# Mutating a nanobody against an ImmA/IrrE family metallo-endopeptidase

The target, an ImmA/IrrE family metallo-endopeptidase from Eubacteriales: MSLCEVVEKDSVIAELVDLGKRKDLEIIIKPFKSRARGLMVGKTIAIRKGLSIEEMRYTLAHEMAHAYLHSDKGNTIFSEKHSEYEEQADRAAMMLLDLLEKKKALN

The starting binder, a nanobody: QVQLQESGGGLVQAGGSLRLSCAASGSDVSTNSVTWYRQAPGKQREWVATMALTGAKLYASSVEGRFTLSRDNAKNTVYLQMNSLKPEDTAVYYCNLIDGLSEYWGQGTQVTVSS

The predicted pose of the binder on its target:
């Protein structure tokens, strides 16, 4: 399923993609050789092909959190603070998803 | 005021099972996201599993297939069933509830898995 198809089917993902565009991020879906669900390199978020809608929501929100919180840290996977950055991204992602889902319910 | 209380931790041999409970008051587990984190000694707290407010269940890859979330709305409680436990699952497990921009934490429950 392409990103365009997912955006048409899921309003939460559509909002996340719109937020990414506002941050000048490129979002792509591709096969991964590793078990990772997503990663961010520079201004590009890559999402693993074949994720469920709920997995894609979480993964995209998580990478968006890195873009907002850790954009000046370079590639954080090798940082001694990597686990701290991941924990921050997880909490921010859950908060973002909660807000987007509640926004949807109000409309 | 929102309060979370974890329970169900303890000492168990590898391969065993435990069920953790996160009982909430002041906020509904049925309409908010509830997340389990864990922190091993000397390590950063890490994500384990999330019961999204949609009812979707998400798991870290290290626990998928072994841990199962469930929810009892009448008791306002989220459960984490932990099966096939490994020594590396040893940690304090924390419950987290997010309600909009507000974030709430329990005190944690110790899980110790002996080899």
């Amino acid at each position: 399923m392409s990103l365009c198809e997912v955006v048409e089917k899921d309003s939460v993902i559509a909002e996340l993609v719109d937020l990414g565009k506002r941050k000048d991020l490129e979002i792509i879906i591709k096969p991964f050789k590793s078990r990772a669900r997503g990663l961010m390199v520079g201004k590009t978020i890559a999402i693993r092909k074949g994720l469920s809608i709920e997995e894609m929501r979480y993964t995209l929100a998580h990478e968006m959190a890195h873009a907002y919180l850790h954009s000046d840290k370079g590639n954080t996977i090798f940082s001694e603070k990597h686990s701290e950055y991941e924990e921050q991204a997880d909490r921010a992602a859950m908060m973002l998803l909660d807000l987007l889902e509640k926004k949807k319910a109000l409309n | 005021q929102v309060q979370l209380q974890e329970s169900g931790g303890g000492l168990v041999q590898a391969g065993g099972s435990l069920r953790l409970s996160c009982a909430a008051s002041g906020s509904d587990v049925s309409t908010n996201s509830v997340t389990w984190y864990r922190q091993a000694p000397g390590k950063q707290r890490e994500w384990v599993a999330t019961m999204a407010l949609t009812g979707a269940k998400l798991y870290a890859s290290s626990v998928e297939g072994r841990f199962t979330l469930s929810r009892d709305n009448a008791k306002n409680t989220v459960y984490l069933q932990m099966n096939s436990l490994k020594p590396e699952d040893t940690a304090v497990y924390y419950c987290n509830l997010i309600d909009g921009l507000s974030e709430y934490w329990g005190q944690g429950t110790q899980v110790t898995v002996s080899s």

The site is mostly helical. The target's hydrophobic Y58, M94 and M95 lie among charged residues, including R37, E54, R91, D98, E101 and K102. All structures and binding effects described here come from computation, and none has been measured.

Each candidate mutates the template, meaning the best binder so far. Numbering is sequential along each chain and follows no antibody scheme.

## N32H, L53Y, L58R and Y59W

Problem: What comes of N to H at position 32 in CDR1, with L to Y at position 53, L to R at position 58 and Y to W at position 59 in CDR2?

Solution: Predicted binding is much weaker. In the template, N32 and the Y59 backbone hydrogen-bond to target K102 and R37 respectively, L53 lies against target D98 and E101, and L58 against target E54, E55 and Y58. The candidate cannot be placed reliably, and no single mutation can be blamed.

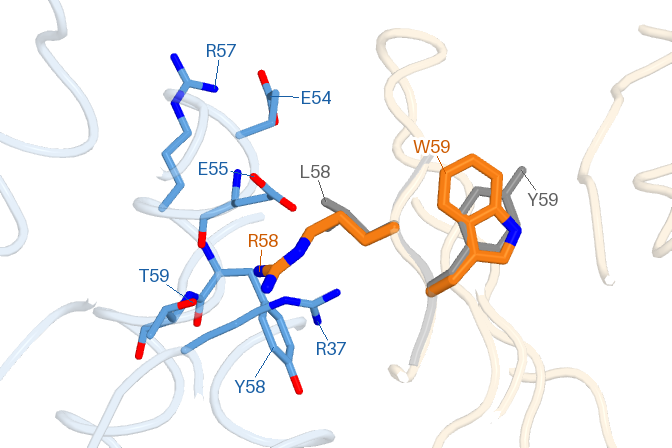
L58R and Y59W overlaid on the template pose, with old side chains gray, new ones orange and target residues, including R37 and Y58, blue. Dashes in these pictures mark polar contacts in a single prediction; a bond that most other predictions lack is treated as absent in the text.

## T54W, I98K, G100W and E103D

Problem: How does T to W at position 54 in CDR2 fare alongside I to K at position 98, G to W at position 100 and E to D at position 103 in CDR3?

Solution: The set is predicted to weaken binding greatly. The template's T54 touches target E101, I98 covers target M94 and M95, the G100 backbone bonds to target D98, and E103 pairs with target R91. No dependable complex emerges. Placing a charge against methionines is one possible cause among several.

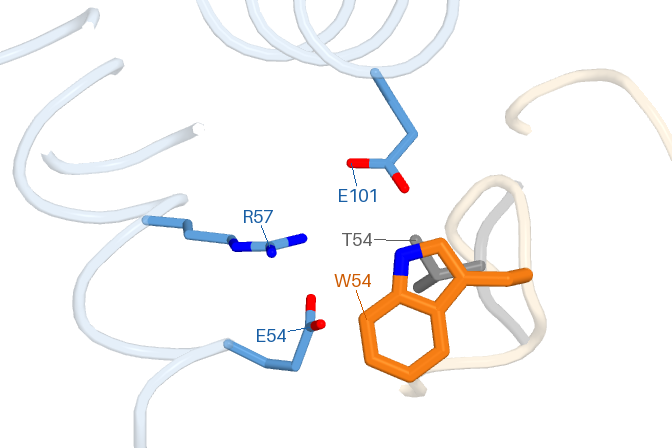
T54W overlaid on the template pose near target E54, R57 and E101.

## I98F

Problem: What does I to F at position 98 do alone?

Solution: This candidate is far less likely to bind, by the model. The isoleucine sits against target M94, M95 and D98. A rigid ring may fit poorly in this version of CDR3, though the new geometry is too uncertain to tell.

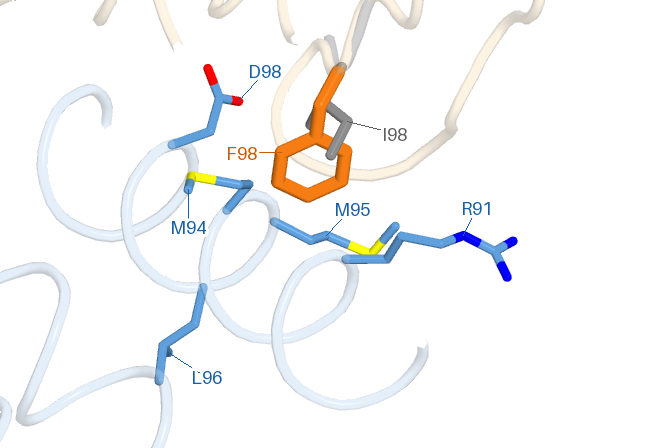
I98F overlaid on the template pose near target M94, M95 and D98.

## I98Y

Problem: And I to Y at position 98?

Solution: Predicted binding is again much weaker. No trustworthy arrangement replaces isoleucine's contacts with the target methionines. Since both rings fail in this template, their shape seems a likelier cause than tyrosine's hydroxyl.

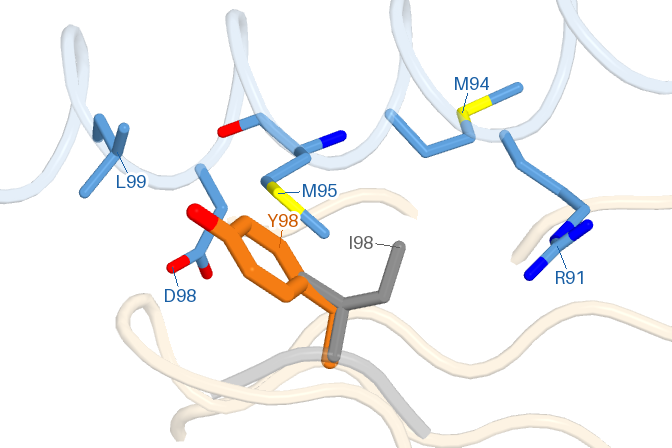
I98Y overlaid on the template pose near target R91, M94 and M95.

## S33R

Problem: What follows from S to R at position 33 in CDR1?

Solution: The result is far inferior by the score. Serine only grazes target D98. Arginine could in principle pair with that acid, but the model finds no convincing complex, perhaps because the long side chain lacks room.

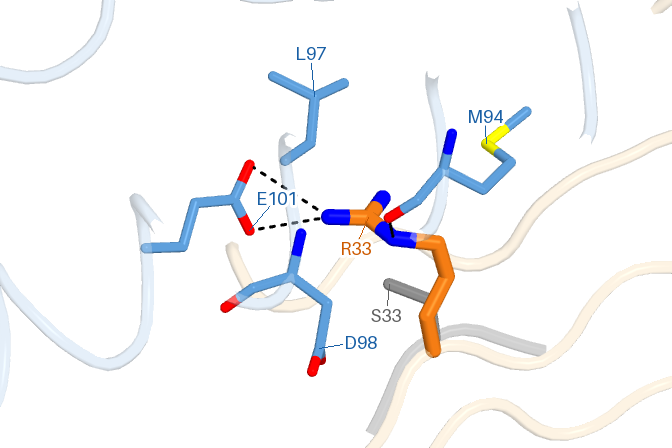
S33R with target M94, L97, D98 and E101.

## E103W

Problem: How does E to W at position 103 affect binding?

Solution: It is predicted to weaken binding sharply. This CDR3 glutamate forms a salt bridge with target R91 and touches target M95. Tryptophan cannot supply the charge, a plausible cost, although its own placement is unresolved.

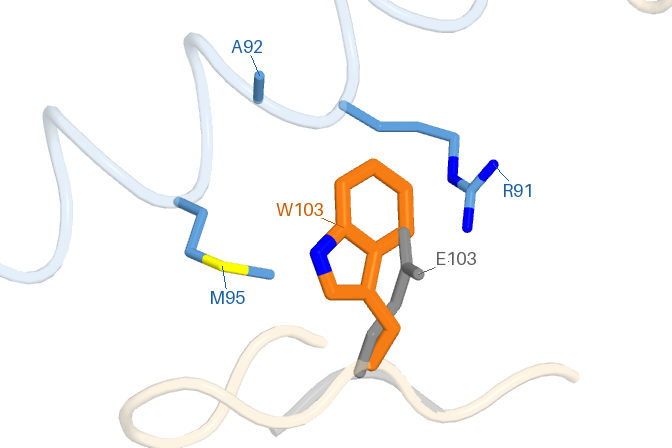
E103W overlaid on the template pose near target R91 and M95.

## A52F

Problem: What happens with A to F at position 52 in CDR2?

Solution: Predicted binding is stronger, and this candidate becomes the template. Alanine makes no lasting contact, whereas phenylalanine reaches target M94 and L97. The ring probably helps by burying hydrophobic surface beyond a methyl group's reach.

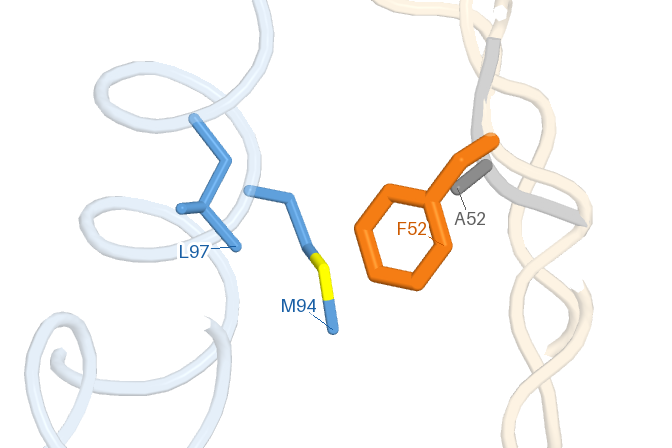
A52F with target M94 and L97.

## L53I

Problem: What is the effect of L to I at position 53 in CDR2?

Solution: The candidate is much less likely to bind, by the model. Leucine spans target D98, E101 and K102, while isoleucine keeps only E101. Binder T31 and S33 gain hydrogen bonds to target K102 and D98 respectively, but framework Y37 loses target R91, and framework W47 loses target Y58 and D90. Branching nearer the backbone may shift how the whole nanobody sits.

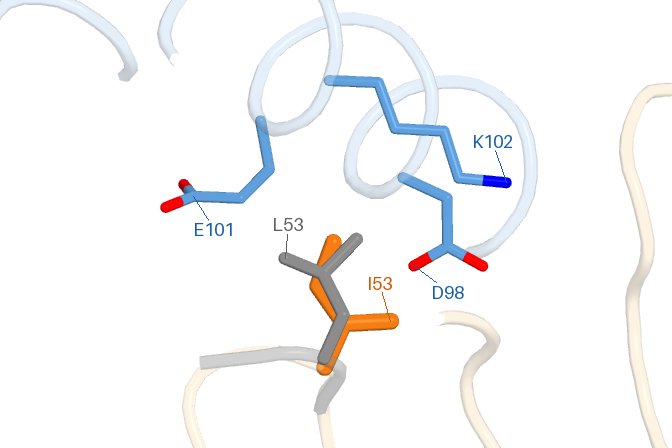
L53I with target D98, E101 and K102.

## T50V, A56M, I98G and L101F

Problem: What about T to V at position 50 and A to M at position 56 in CDR2, plus I to G at position 98 and L to F at position 101 in CDR3?

Solution: Together they are predicted to weaken binding severely. The template's A56 touches target E54, while T50, I98 and L101 between them cover target M94 and M95. Glycine could leave a gap over that patch, but the mutations are not separated and the new contacts are unknown.

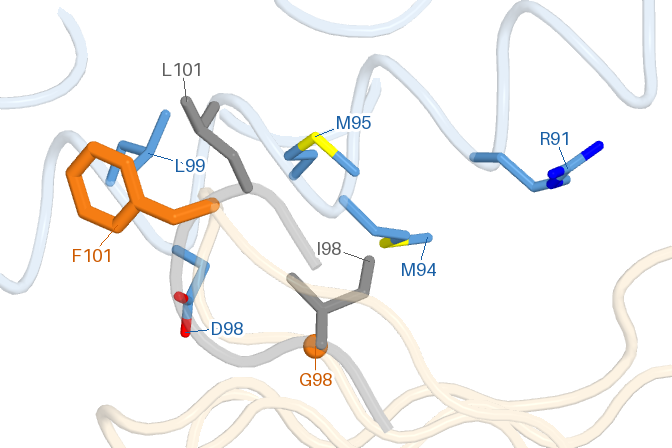
I98G and L101F overlaid on the template pose near target M94, M95 and L99.

## S33E, Y59K, G100Q and L101F

Problem: How do S to E at position 33, Y to K at position 59, G to Q at position 100 and L to F at position 101 combine?

Solution: Predicted binding is far weaker. In the template, S33 and G100 adjoin target D98, the Y59 backbone bonds to target R37, and L101 meets target M95. Glutamate near an acid and lysine near an arginine could both be repelled, though there is no reliable structure to confirm it.

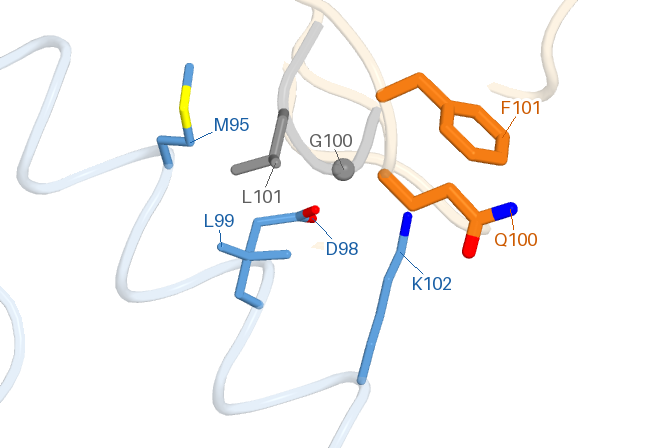
G100Q and L101F overlaid on the template pose near target M95, D98 and K102.

## Y59W

Problem: What does Y to W at position 59 in CDR2 do alone?

Solution: It is predicted to strengthen binding, and W59 joins F52 in the template. The backbone hydrogen bond to target R37 persists, and binder L58 now also rests against that arginine. Tryptophan itself adds no contact, so the reason for the gain is unclear.

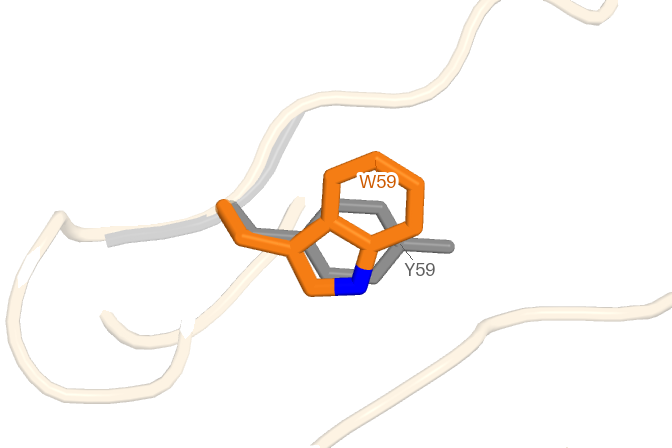
Y59W, with no target residue near enough to draw.

## F52N

Problem: What results from F to N at position 52?

Solution: This candidate is far inferior by the score. Asparagine trades the packing against target M94 and L97 for a hydrogen bond to target E54. Binder T54 and L58 also lose touch with target E101 and R37 respectively. One polar bond apparently cannot replace the hydrophobic cover.

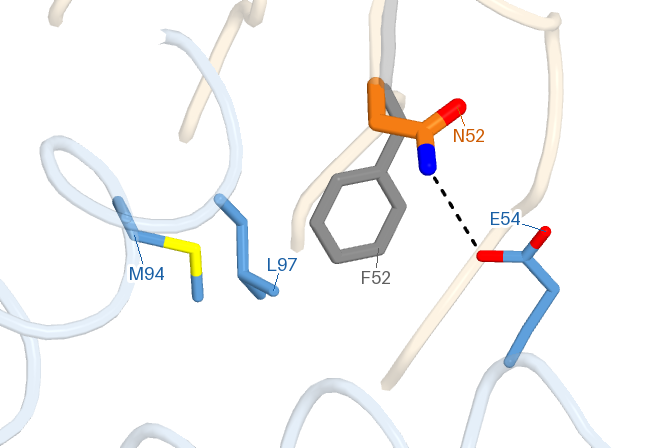
F52N with target E54, M94 and L97.

## T31S

Problem: How does T to S at position 31 in CDR1 fare?

Solution: Predicted binding is about the same, so the template stays. Either residue only brushes target K102. Binder L58 loses its contact with target R37, which suggests that this contact matters little.

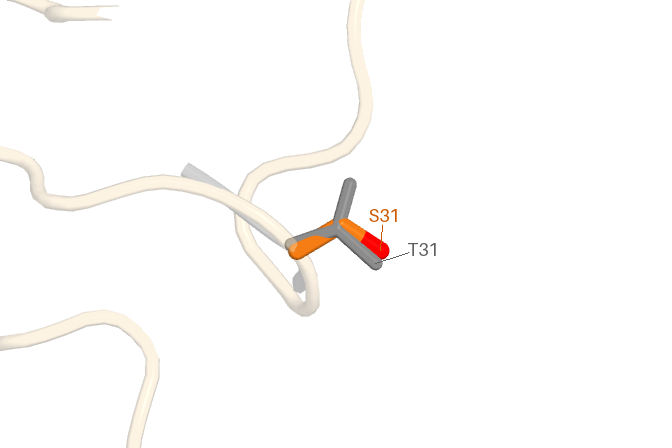
T31S, with no target residue within drawing range.

## F52H

Problem: What about F to H at position 52?

Solution: Binding becomes much less likely, by the model. Phenylalanine's contacts with target M94 and L97 give way to an uncertain placement. Histidine is aromatic but smaller and more polar, so a ring alone seems insufficient.

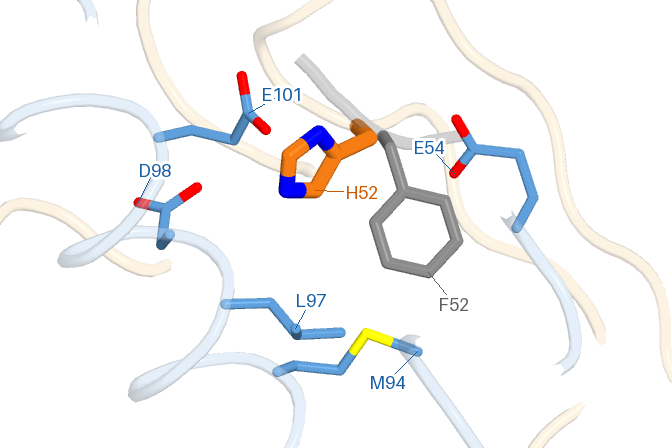
F52H with target residues including E54, M94 and L97.

## T31S, I98F, G100Y and S102K

Problem: What comes of T to S at position 31, with I to F at position 98, G to Y at position 100 and S to K at position 102 in CDR3?

Solution: The candidate is superior by the score, and all four mutations enter the template. Binder F98 keeps target M95 and exchanges target M94 and D98 for R91. Binder Y100 lies against target L99 and K102, replacing glycine's backbone bond to target D98. That acid now hydrogen-bonds to binder S33, while binder D99 loses its salt bridge to target K102. Binder S31 still only skims the target, and binder K102 makes no steady contact.

Phenylalanine at position 98 fares badly alone in the starting design, so its effect probably depends on its surroundings. Binder F52 now covers target M94, and Y100 may reseat the loop, but no single mutation can take the credit.

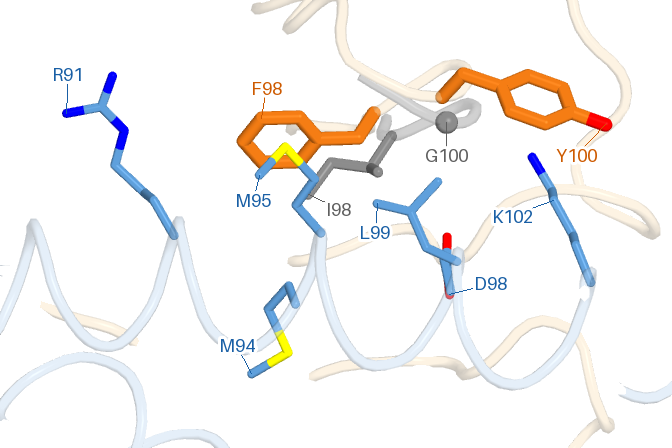
I98F and G100Y with target residues including R91, M95, L99 and K102.

## F52A, W59Y, F98I and Y100G

Problem: What follows from F to A at position 52, W to Y at position 59, F to I at position 98 and Y to G at position 100?

Solution: Predicted binding is much weaker, and the template stands. Binder A52 and G100 hardly reach the target, and S33 loses its bonds to target D98. Binder Y59 keeps the backbone bond, while I98 and D99 regain their original contacts. Since binder S31 and K102 remain, the advantage appears to depend on the four aromatic mutations as a group.

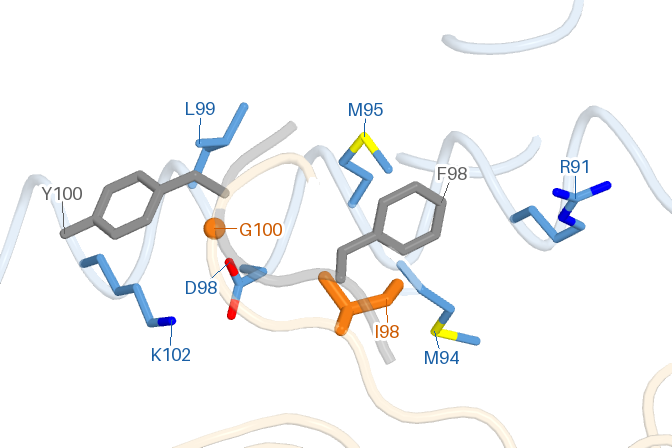
F98I and Y100G with target residues including M94, M95, D98 and K102.

## The final design

The best design overall is the candidate that adds S31, F98, Y100 and K102 to F52 and W59. Its predicted binding is far stronger than the starting nanobody's, and its interface is modelled with confidence.

Final sequence: QVQLQESGGGLVQAGGSLRLSCAASGSDVSSNSVTWYRQAPGKQREWVATMFLTGAKLWASSVEGRFTLSRDNAKNTVYLQMNSLKPEDTAVYYCNLFDYLKEYWGQGTQVTVSS

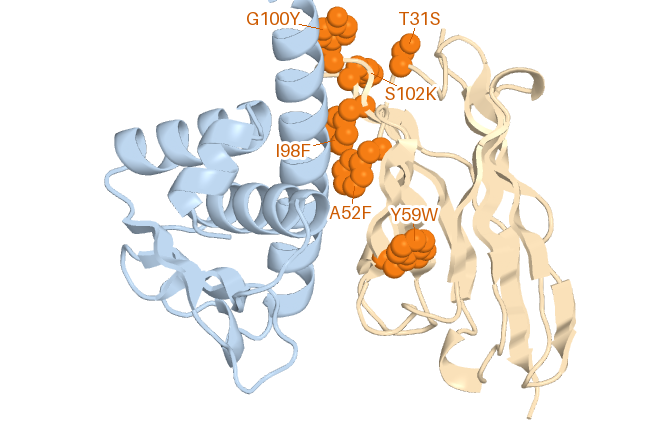
The final complex, with the target pale blue, the binder pale orange and side chains that differ from the start as orange spheres.

## What does this target want from a binder?

The predictions favor hydrophobic cover along the target helix bearing M94, M95, L97 and L99. Phenylalanine at binder position 52 is the clearest case, with framework W47 and CDR3 L101 also covering the methionines. Binder F98 and Y100 are supported only in combination with other mutations. Position 53 prefers leucine to isoleucine, and position 59 prefers tryptophan to tyrosine.

Around that core, the favored design keeps polar partners: binder S33 for target D98, N32 for target K102, E103 for target R91, and framework R45 and E64 for target E87 and R37.

The predictions argue against small or polar residues at position 52, long charged ones at 33, tryptophan in place of the acid at 103, and an aromatic ring at 98 in the otherwise unchanged starting binder.